The target is a VOC family protein from Clostridia: MKMTGLDHITVNVKDLDRSKAFYGDVLGLKEAGSVQMGDHTLTYYELPQGVRLELIDYEAKEEPKDIKETDTGTYRHFCLVAAQLDEVYSTCRNKGVSIRKTPSYVDQLGCRTMLITDPNGVEIEIIQR

The starting antibody Fv, numbered sequentially along each chain: VH: QVQLQESGPGLVKPSETLSLTCTVSGFPVGEFLLHWVRQAPGKGLEWLGVIWQEGRTYYNTPFTSRLTISVDTSKNQFSLKLSSVTAADTAVYYCARSNNFAFDHWGQGTLVTVSS VL: EIVLTQSPDFQSVTPKEKVTITCRASQSVSKKLHWYQQKPDQSPKLLIKHASTLESGIPSRFSGSGSGTDFTLTINSLEAEDAATYYCQQSLSQLRTFGQGTKLEIK

Here is the predicted structure of the unmutated complex.
Amino acid sequence: MKMTGLDHITVNVKDLDRSKAFYGDVLGLKEAGSVQMGDHTLTYYELPQGVRLELIDYEAKEEPKDIKETDTGTYRHFCLVAAQLDEVYSTCRNKGVSIRKTPSYVDQLGCRTMLITDPNGVEIEIIQR
Amino acid sequence: QVQLQESGPGLVKPSETLSLTCTVSGFPVGEFLLHWVRQAPGKGLEWLGVIWQEGRTYYNTPFTSRLTISVDTSKNQFSLKLSSVTAADTAVYYCARSNNFAFDHWGQGTLVTVSS
Amino acid sequence: EIVLTQSPDFQSVTPKEKVTITCRASQSVSKKLHWYQQKPDQSPKLLIKHASTLESGIPSRFSGSGSGTDFTLTINSLEAEDAATYYCQQSLSQLRTFGQGTKLEIK
């Protein structure tokens, strides 16, 4: 048995248009189509190497749960690689993105990192190698 | 080809339970969100609640203690029970389907009168 | 709870005129705002979905616009069969809400 790649990662959205503005306009990802289901809509954004970000907009939304950073069995975050981390930081600051940690070098990882939060409360790590 | 049809008693005594069934055709009940909406005579539309996949429900706040919505997938039906009714519950009751967030199909509606 | 307030509550209208109905949301609903027509003794009928998308089979004299908190339903060149009550409805929240309705009558 051999997995041959990562096809997509998925985020449930509170407000699809706000998430499109964030991922498309702020982060600069290219929209890669949508699929209408009966009780939800799938919207895709391109990630490098053929991977996609999948946004799911459910008609029936349940209230967000209070998930603590150390809780097990939850989705912690995903990580993107940026060519110019300082440009990402400047754009996020100027557009009012929630920034959890500003760019800093992490010796143990050998790269600069920052942490932001999307409109749905999903934490995103961004690194520069 | 998509159809929804309400059925049930048109007269209910105060303090008793109002019980209605919506029979659907043209789609399986598990594939869409299914809603109950009512309209008191001469008044506007009032959303009551929704049921979807796996029998999950969400009810409008004033009805959380009195309302039960359930589904029977083998009969392609979903139902409403409203307990402890008063004259204020007199209304036309509609079942409806939402598709891509909008109520695209509605039942014909059934008048339920709460009277002694 | 997201409150939808329609204006006007009632309007007496003349055929062939342009009619505008507004719906204001108490907080942003993005484009999750839909319009329904209800004729006397009939079920509501979907006209416009997602603020501006015309439902299949609805005449092109109906149009919708807006996003966020302020929305408009427009009927260009009103016809006699358009006498009805019109409702806006938001689906951003799990708790769906309707506007109070706008009744149009023909003079």

All structures and effects on binding here are computed, and none has been measured.

## Variant 1

Is light Q94→Y a gain, a loss, or a wash?

Prediction: A loss. In CDR-L3, glutamine rests against target A60 and K61 and hydrogen-bonds to the K61 backbone. Tyrosine yields no reliable binding pose, perhaps because its ring fits poorly against this loop.

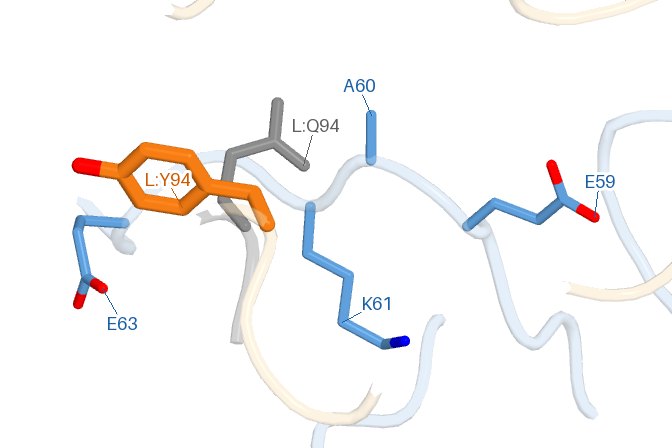
Light Q94→Y beside target E59, A60 and K61, with the old side chain gray, the new one orange and target residues blue. Throughout, dashed lines are the polar contacts of just the one model drawn; the text goes by what most predictions agree on, which may be fewer bonds.

## Variant 2

Would heavy F32→W be a gain or a loss for binding?

Prediction: A loss. This CDR-H1 phenylalanine lies against target G38, where the lack of a side chain lets a ring approach the backbone. Tryptophan leaves the pose uncertain and may be too large.

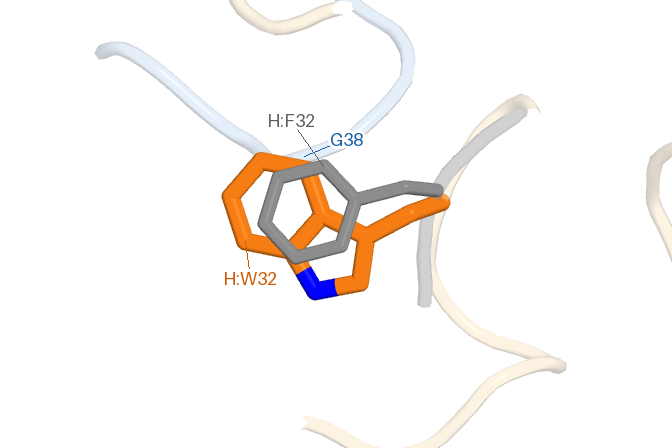
Heavy F32→W beside target G38.

## Variant 3

Does light Q94→N enhance binding?

Prediction: Yes, and this becomes the running best. Asparagine keeps the packing with target A60 and K61 and the backbone hydrogen bond. A shorter amide may be easier to hold still, but the contacts alone do not explain the gain.

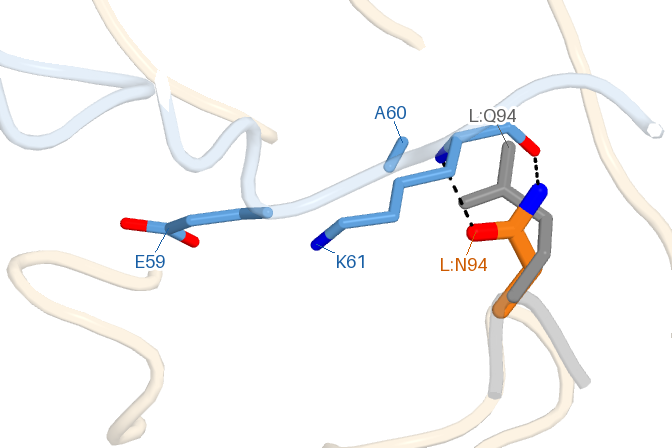
Light Q94→N beside target E59, A60 and K61.

## Variant 4

Does heavy N99→D/light S30→F sacrifice binding strength?

Prediction: Yes, a great deal. Heavy N99 grazes target Q36, M37, G38 and E59, while light S30 hydrogen-bonds to target D17. The variant cannot be placed reliably. Negative charge near E59 or loss of the serine hydroxyl could be responsible.

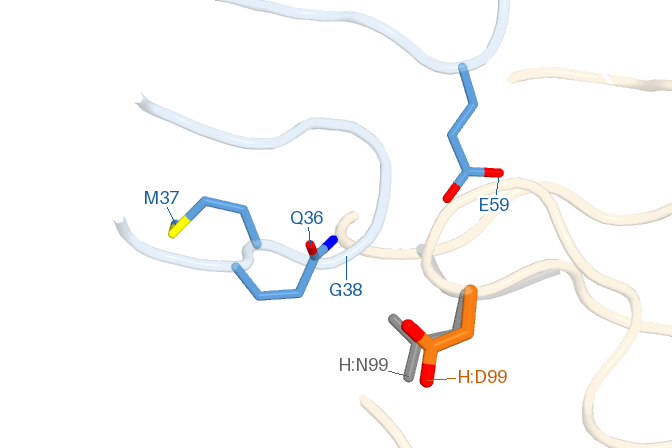
Heavy N99→D, overlaid on the earlier pose, with target Q36, M37, G38 and E59.

## Variant 5

How does heavy F32→H/L33→V alter recognition of the target?

Prediction: Recognition worsens sharply. Heavy F32 covers target G38, and heavy L33 nestles against target D39, E59 and A60. No dependable pose emerges, possibly because a more polar ring and a shorter side chain fill this space poorly.

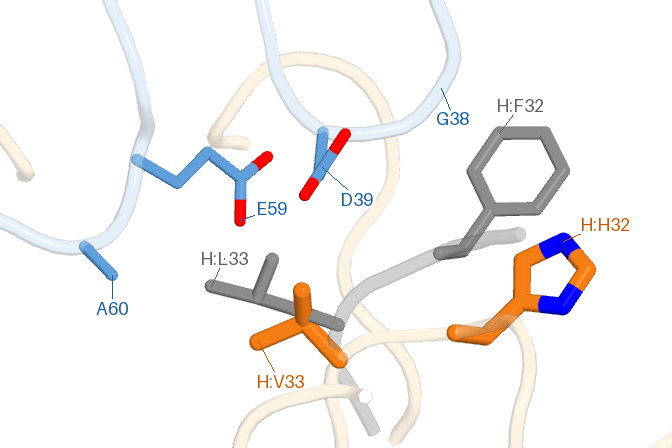
Heavy F32→H/L33→V beside target G38, D39, E59 and A60.

## Variant 6

A quick check on heavy E31→R/S98→H: gain, loss, or wash?

Prediction: A large loss. Heavy E31 only brushes target G38 and D39, whereas heavy S98 in CDR-H3 hydrogen-bonds to target E59. The new pose is uncertain. Histidine may crowd the serine's site, though neither substitution is tested alone.

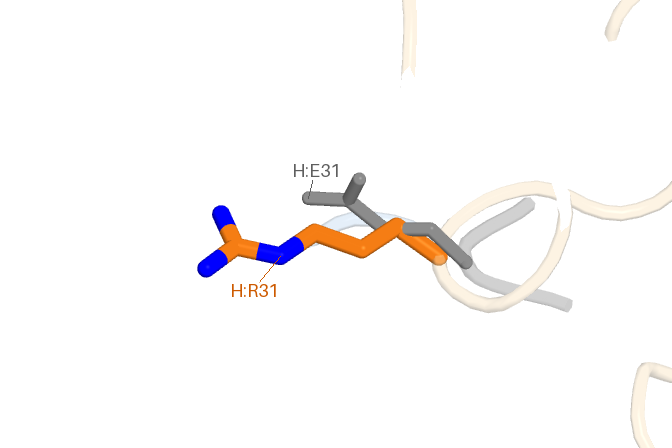
Heavy E31→R, overlaid on the earlier pose, with no target residue near enough to draw.

## Variant 7

Would heavy Q53→L/light S30→H be a gain or a loss?

Prediction: A loss. Leucine gives up glutamine's faint contact with target D39. Histidine lies against target D15 and D17, but hydrogen-bonds to D15 instead of D17. That exchange may be unfavorable, or leucine may suit the acidic surroundings poorly.

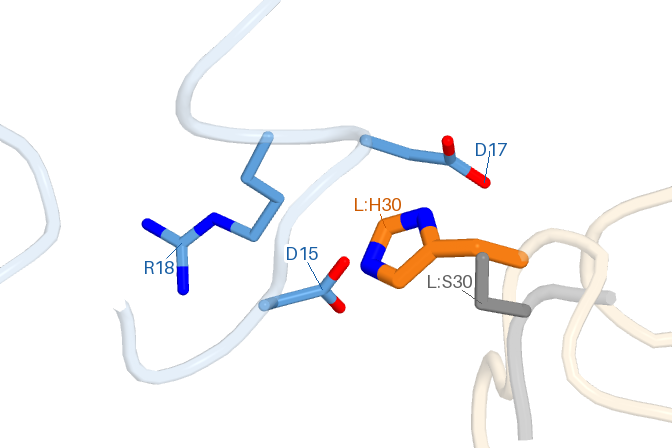
Light S30→H beside target D15, D17 and R18.

## Variant 8

Does heavy W52→Y/light L92→Y enhance binding?

Prediction: Yes, and both substitutions join the running best. Heavy Y52 keeps tryptophan's packing against target A60 and adds a hydrogen bond to target E62. Light L92 has no stable contact, but tyrosine there rests on target D15 and hydrogen-bonds to it. Hydroxyls suit these carboxylates, so either or both may contribute.

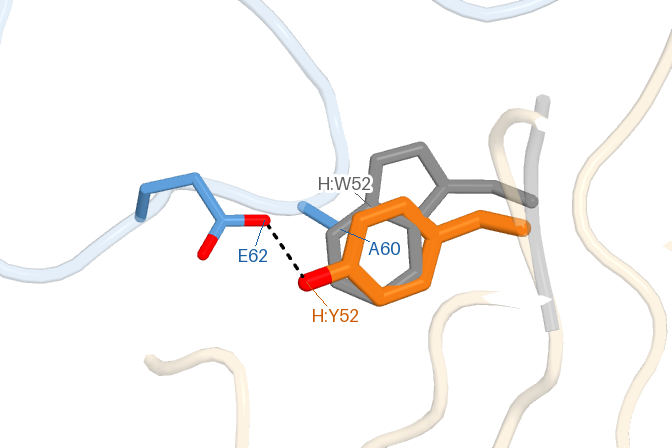
Heavy W52→Y beside target A60 and E62.

## Variant 9

Does heavy Q53→R/light K31→S sacrifice binding strength?

Prediction: No, strength improves, and both carry forward. Heavy Q53 by now has no lasting contact, whereas arginine forms a salt bridge with target D39. Light K31 merely skims target D17, whereas serine hydrogen-bonds to it. Each acid gains a suitable partner, although the credit cannot be divided.

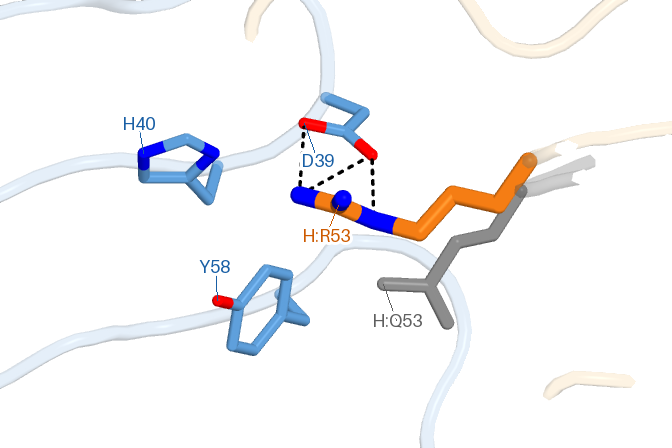
Heavy Q53→R beside target D39, H40 and Y58.

## Variant 10

How does heavy R56→Q/light Y92→R alter recognition?

Prediction: Recognition worsens. At heavy 56, the salt bridge to target E62 becomes a hydrogen bond. At light 92, a salt bridge to target D15 replaces tyrosine's packing and hydrogen bond. The new charge pair apparently does not repay what is lost.

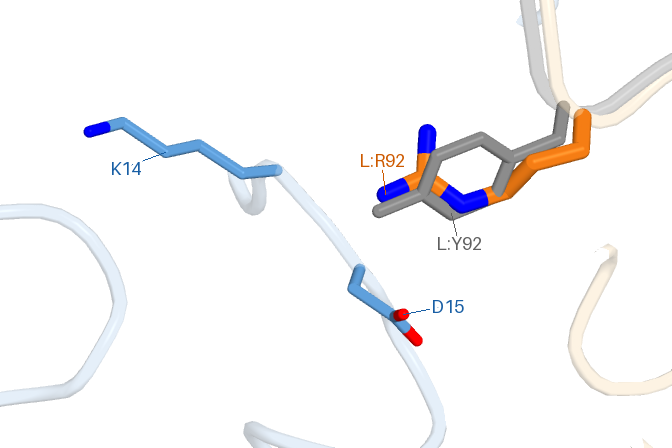
Light Y92→R beside target K14 and D15.

## Variant 11

Is light S30→Y/R96→H a gain, a loss, or a wash?

Prediction: A large loss. In the running best, light S30 hydrogen-bonds to target D15 and D17, and light R96 to the backbone of target E59. The variant finds no trustworthy pose. Tyrosine may crowd the aspartates, or histidine may fall short of that backbone.

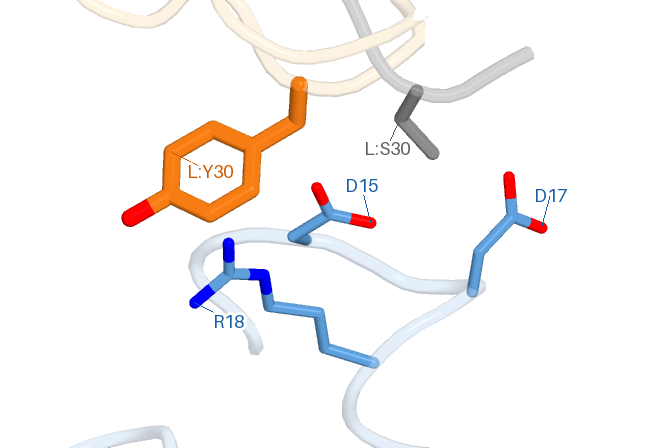
Light S30→Y beside target D15, D17 and R18.

## Variant 12

Would heavy E54→G be a gain or a loss?

Prediction: Neither one, so the running best stands. Neither residue holds a contact with the target from this CDR-H2 position, which may explain the tolerance. Heavy R56 gains packing against target E62 without evident benefit.

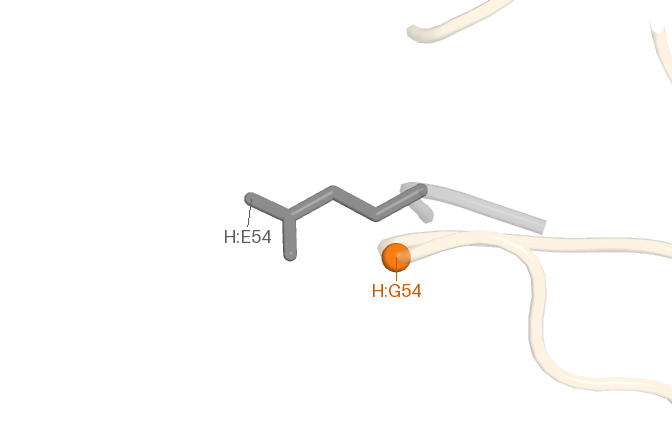
Heavy E54→G, with no target residue near enough to draw.

## Variant 13

Does heavy R56→Y/light K32→N enhance binding?

Prediction: No, it greatly reduces binding. Heavy R56 forms a salt bridge with target E62, as light K32 does with target D57. Neutral replacements leave the pose unresolved, plausibly because these acids lose their positive partners.

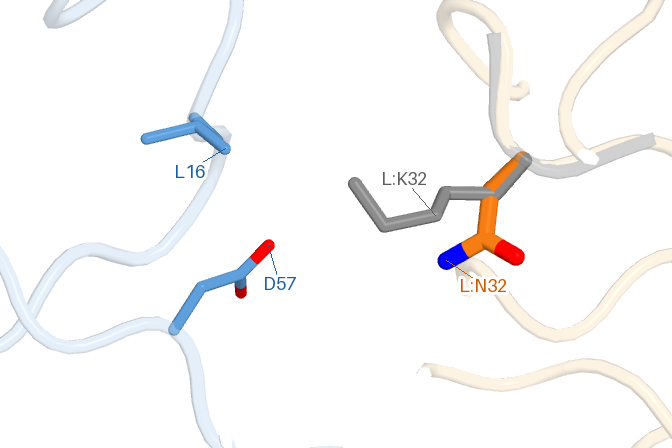
Light K32→N, overlaid on the earlier pose, with target L16 and D57.

## Variant 14

Does heavy E54→G/S98→T sacrifice binding strength?

Prediction: No, strength is roughly preserved, and the running best stays. Threonine also has a hydroxyl and keeps the hydrogen bond to target E59, while heavy 54 remains disengaged. New packing between heavy R53 and target Y58 brings no clear advantage.

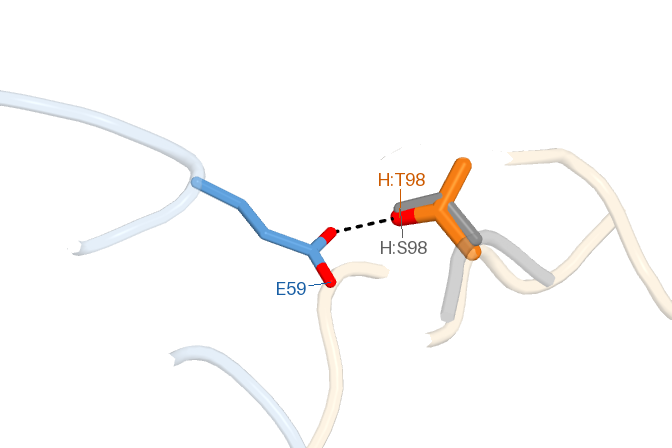
Heavy S98→T beside target E59.

## Variant 15

How does heavy F32→S/light S30→R alter recognition?

Prediction: Recognition becomes far worse. Serine loses the ring's contact with target G38. Arginine lies against target D15 in a salt bridge, but light 30 and S31 both lose their hydrogen bonds to target D17. These losses seem to outweigh the added attraction.

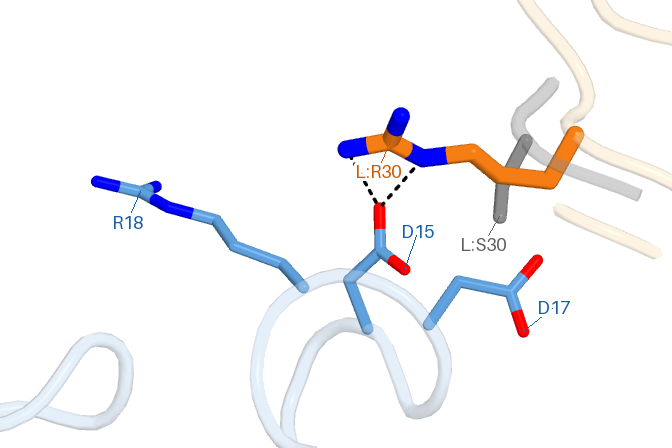
Light S30→R beside target D15, D17 and R18.

## Variant 16

A quick check on heavy R53→Y/light Y92→Q: gain, loss, or wash?

Prediction: A loss. Heavy 53 loses its salt bridge to target D39, and light 92 keeps a hydrogen bond to target D15 but not the packing. Elsewhere, heavy R56 settles against target E62, and heavy N100 gains a backbone hydrogen bond with target G38, apparently too little to compensate.

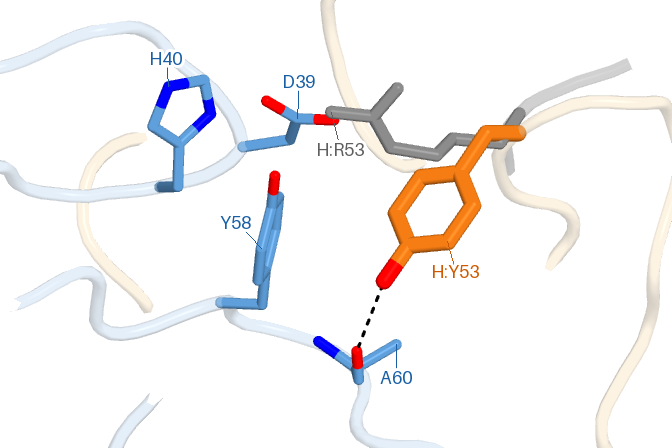
Heavy R53→Y beside target D39, H40, Y58 and A60.

## What the target wants

The best design is variant 9, predicted to bind far better than the start. It carries heavy W52→Y/Q53→R and light K31→S/L92→Y/Q94→N.

Its sequence: VH: QVQLQESGPGLVKPSETLSLTCTVSGFPVGEFLLHWVRQAPGKGLEWLGVIYREGRTYYNTPFTSRLTISVDTSKNQFSLKLSSVTAADTAVYYCARSNNFAFDHWGQGTLVTVSS VL: EIVLTQSPDFQSVTPKEKVTITCRASQSVSSKLHWYQQKPDQSPKLLIKHASTLESGIPSRFSGSGSGTDFTLTINSLEAEDAATYYCQQSYSNLRTFGQGTKLEIK

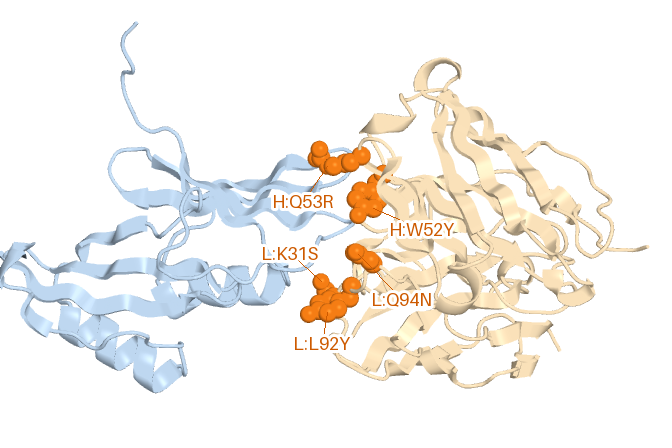
The final complex, with the target pale blue, the binder pale orange and side chains that differ from the start as orange spheres.

The predictions favor a binder that gives this acidic, loop-rich surface well-placed partners. That means positive side chains at heavy 53, heavy 56 and light 32, facing target D39, E62 and D57 respectively. It also means tyrosines at heavy 52 and light 92, which both pack and hydrogen-bond, and small hydroxyl side chains at light 30 and 31 beside target D17.

Target E59 is central in the models, held by serine or threonine at heavy 98, the backbone of heavy N100 and F101, and light R96. Heavy F32, L33 and F101 supply nonpolar packing, and the short amide of light N94 is preferred against target A60 and K61.

The predictions disfavor tryptophan at heavy 32 and tyrosine at light 94. Paired substitutions also argue, with less certainty about each position, against shrinking heavy F32 or L33, putting bulky residues at light 30 or heavy 98, and removing existing salt bridges. Even on this acidic surface, added positive charge is not expected to pay if established contacts are lost along with it.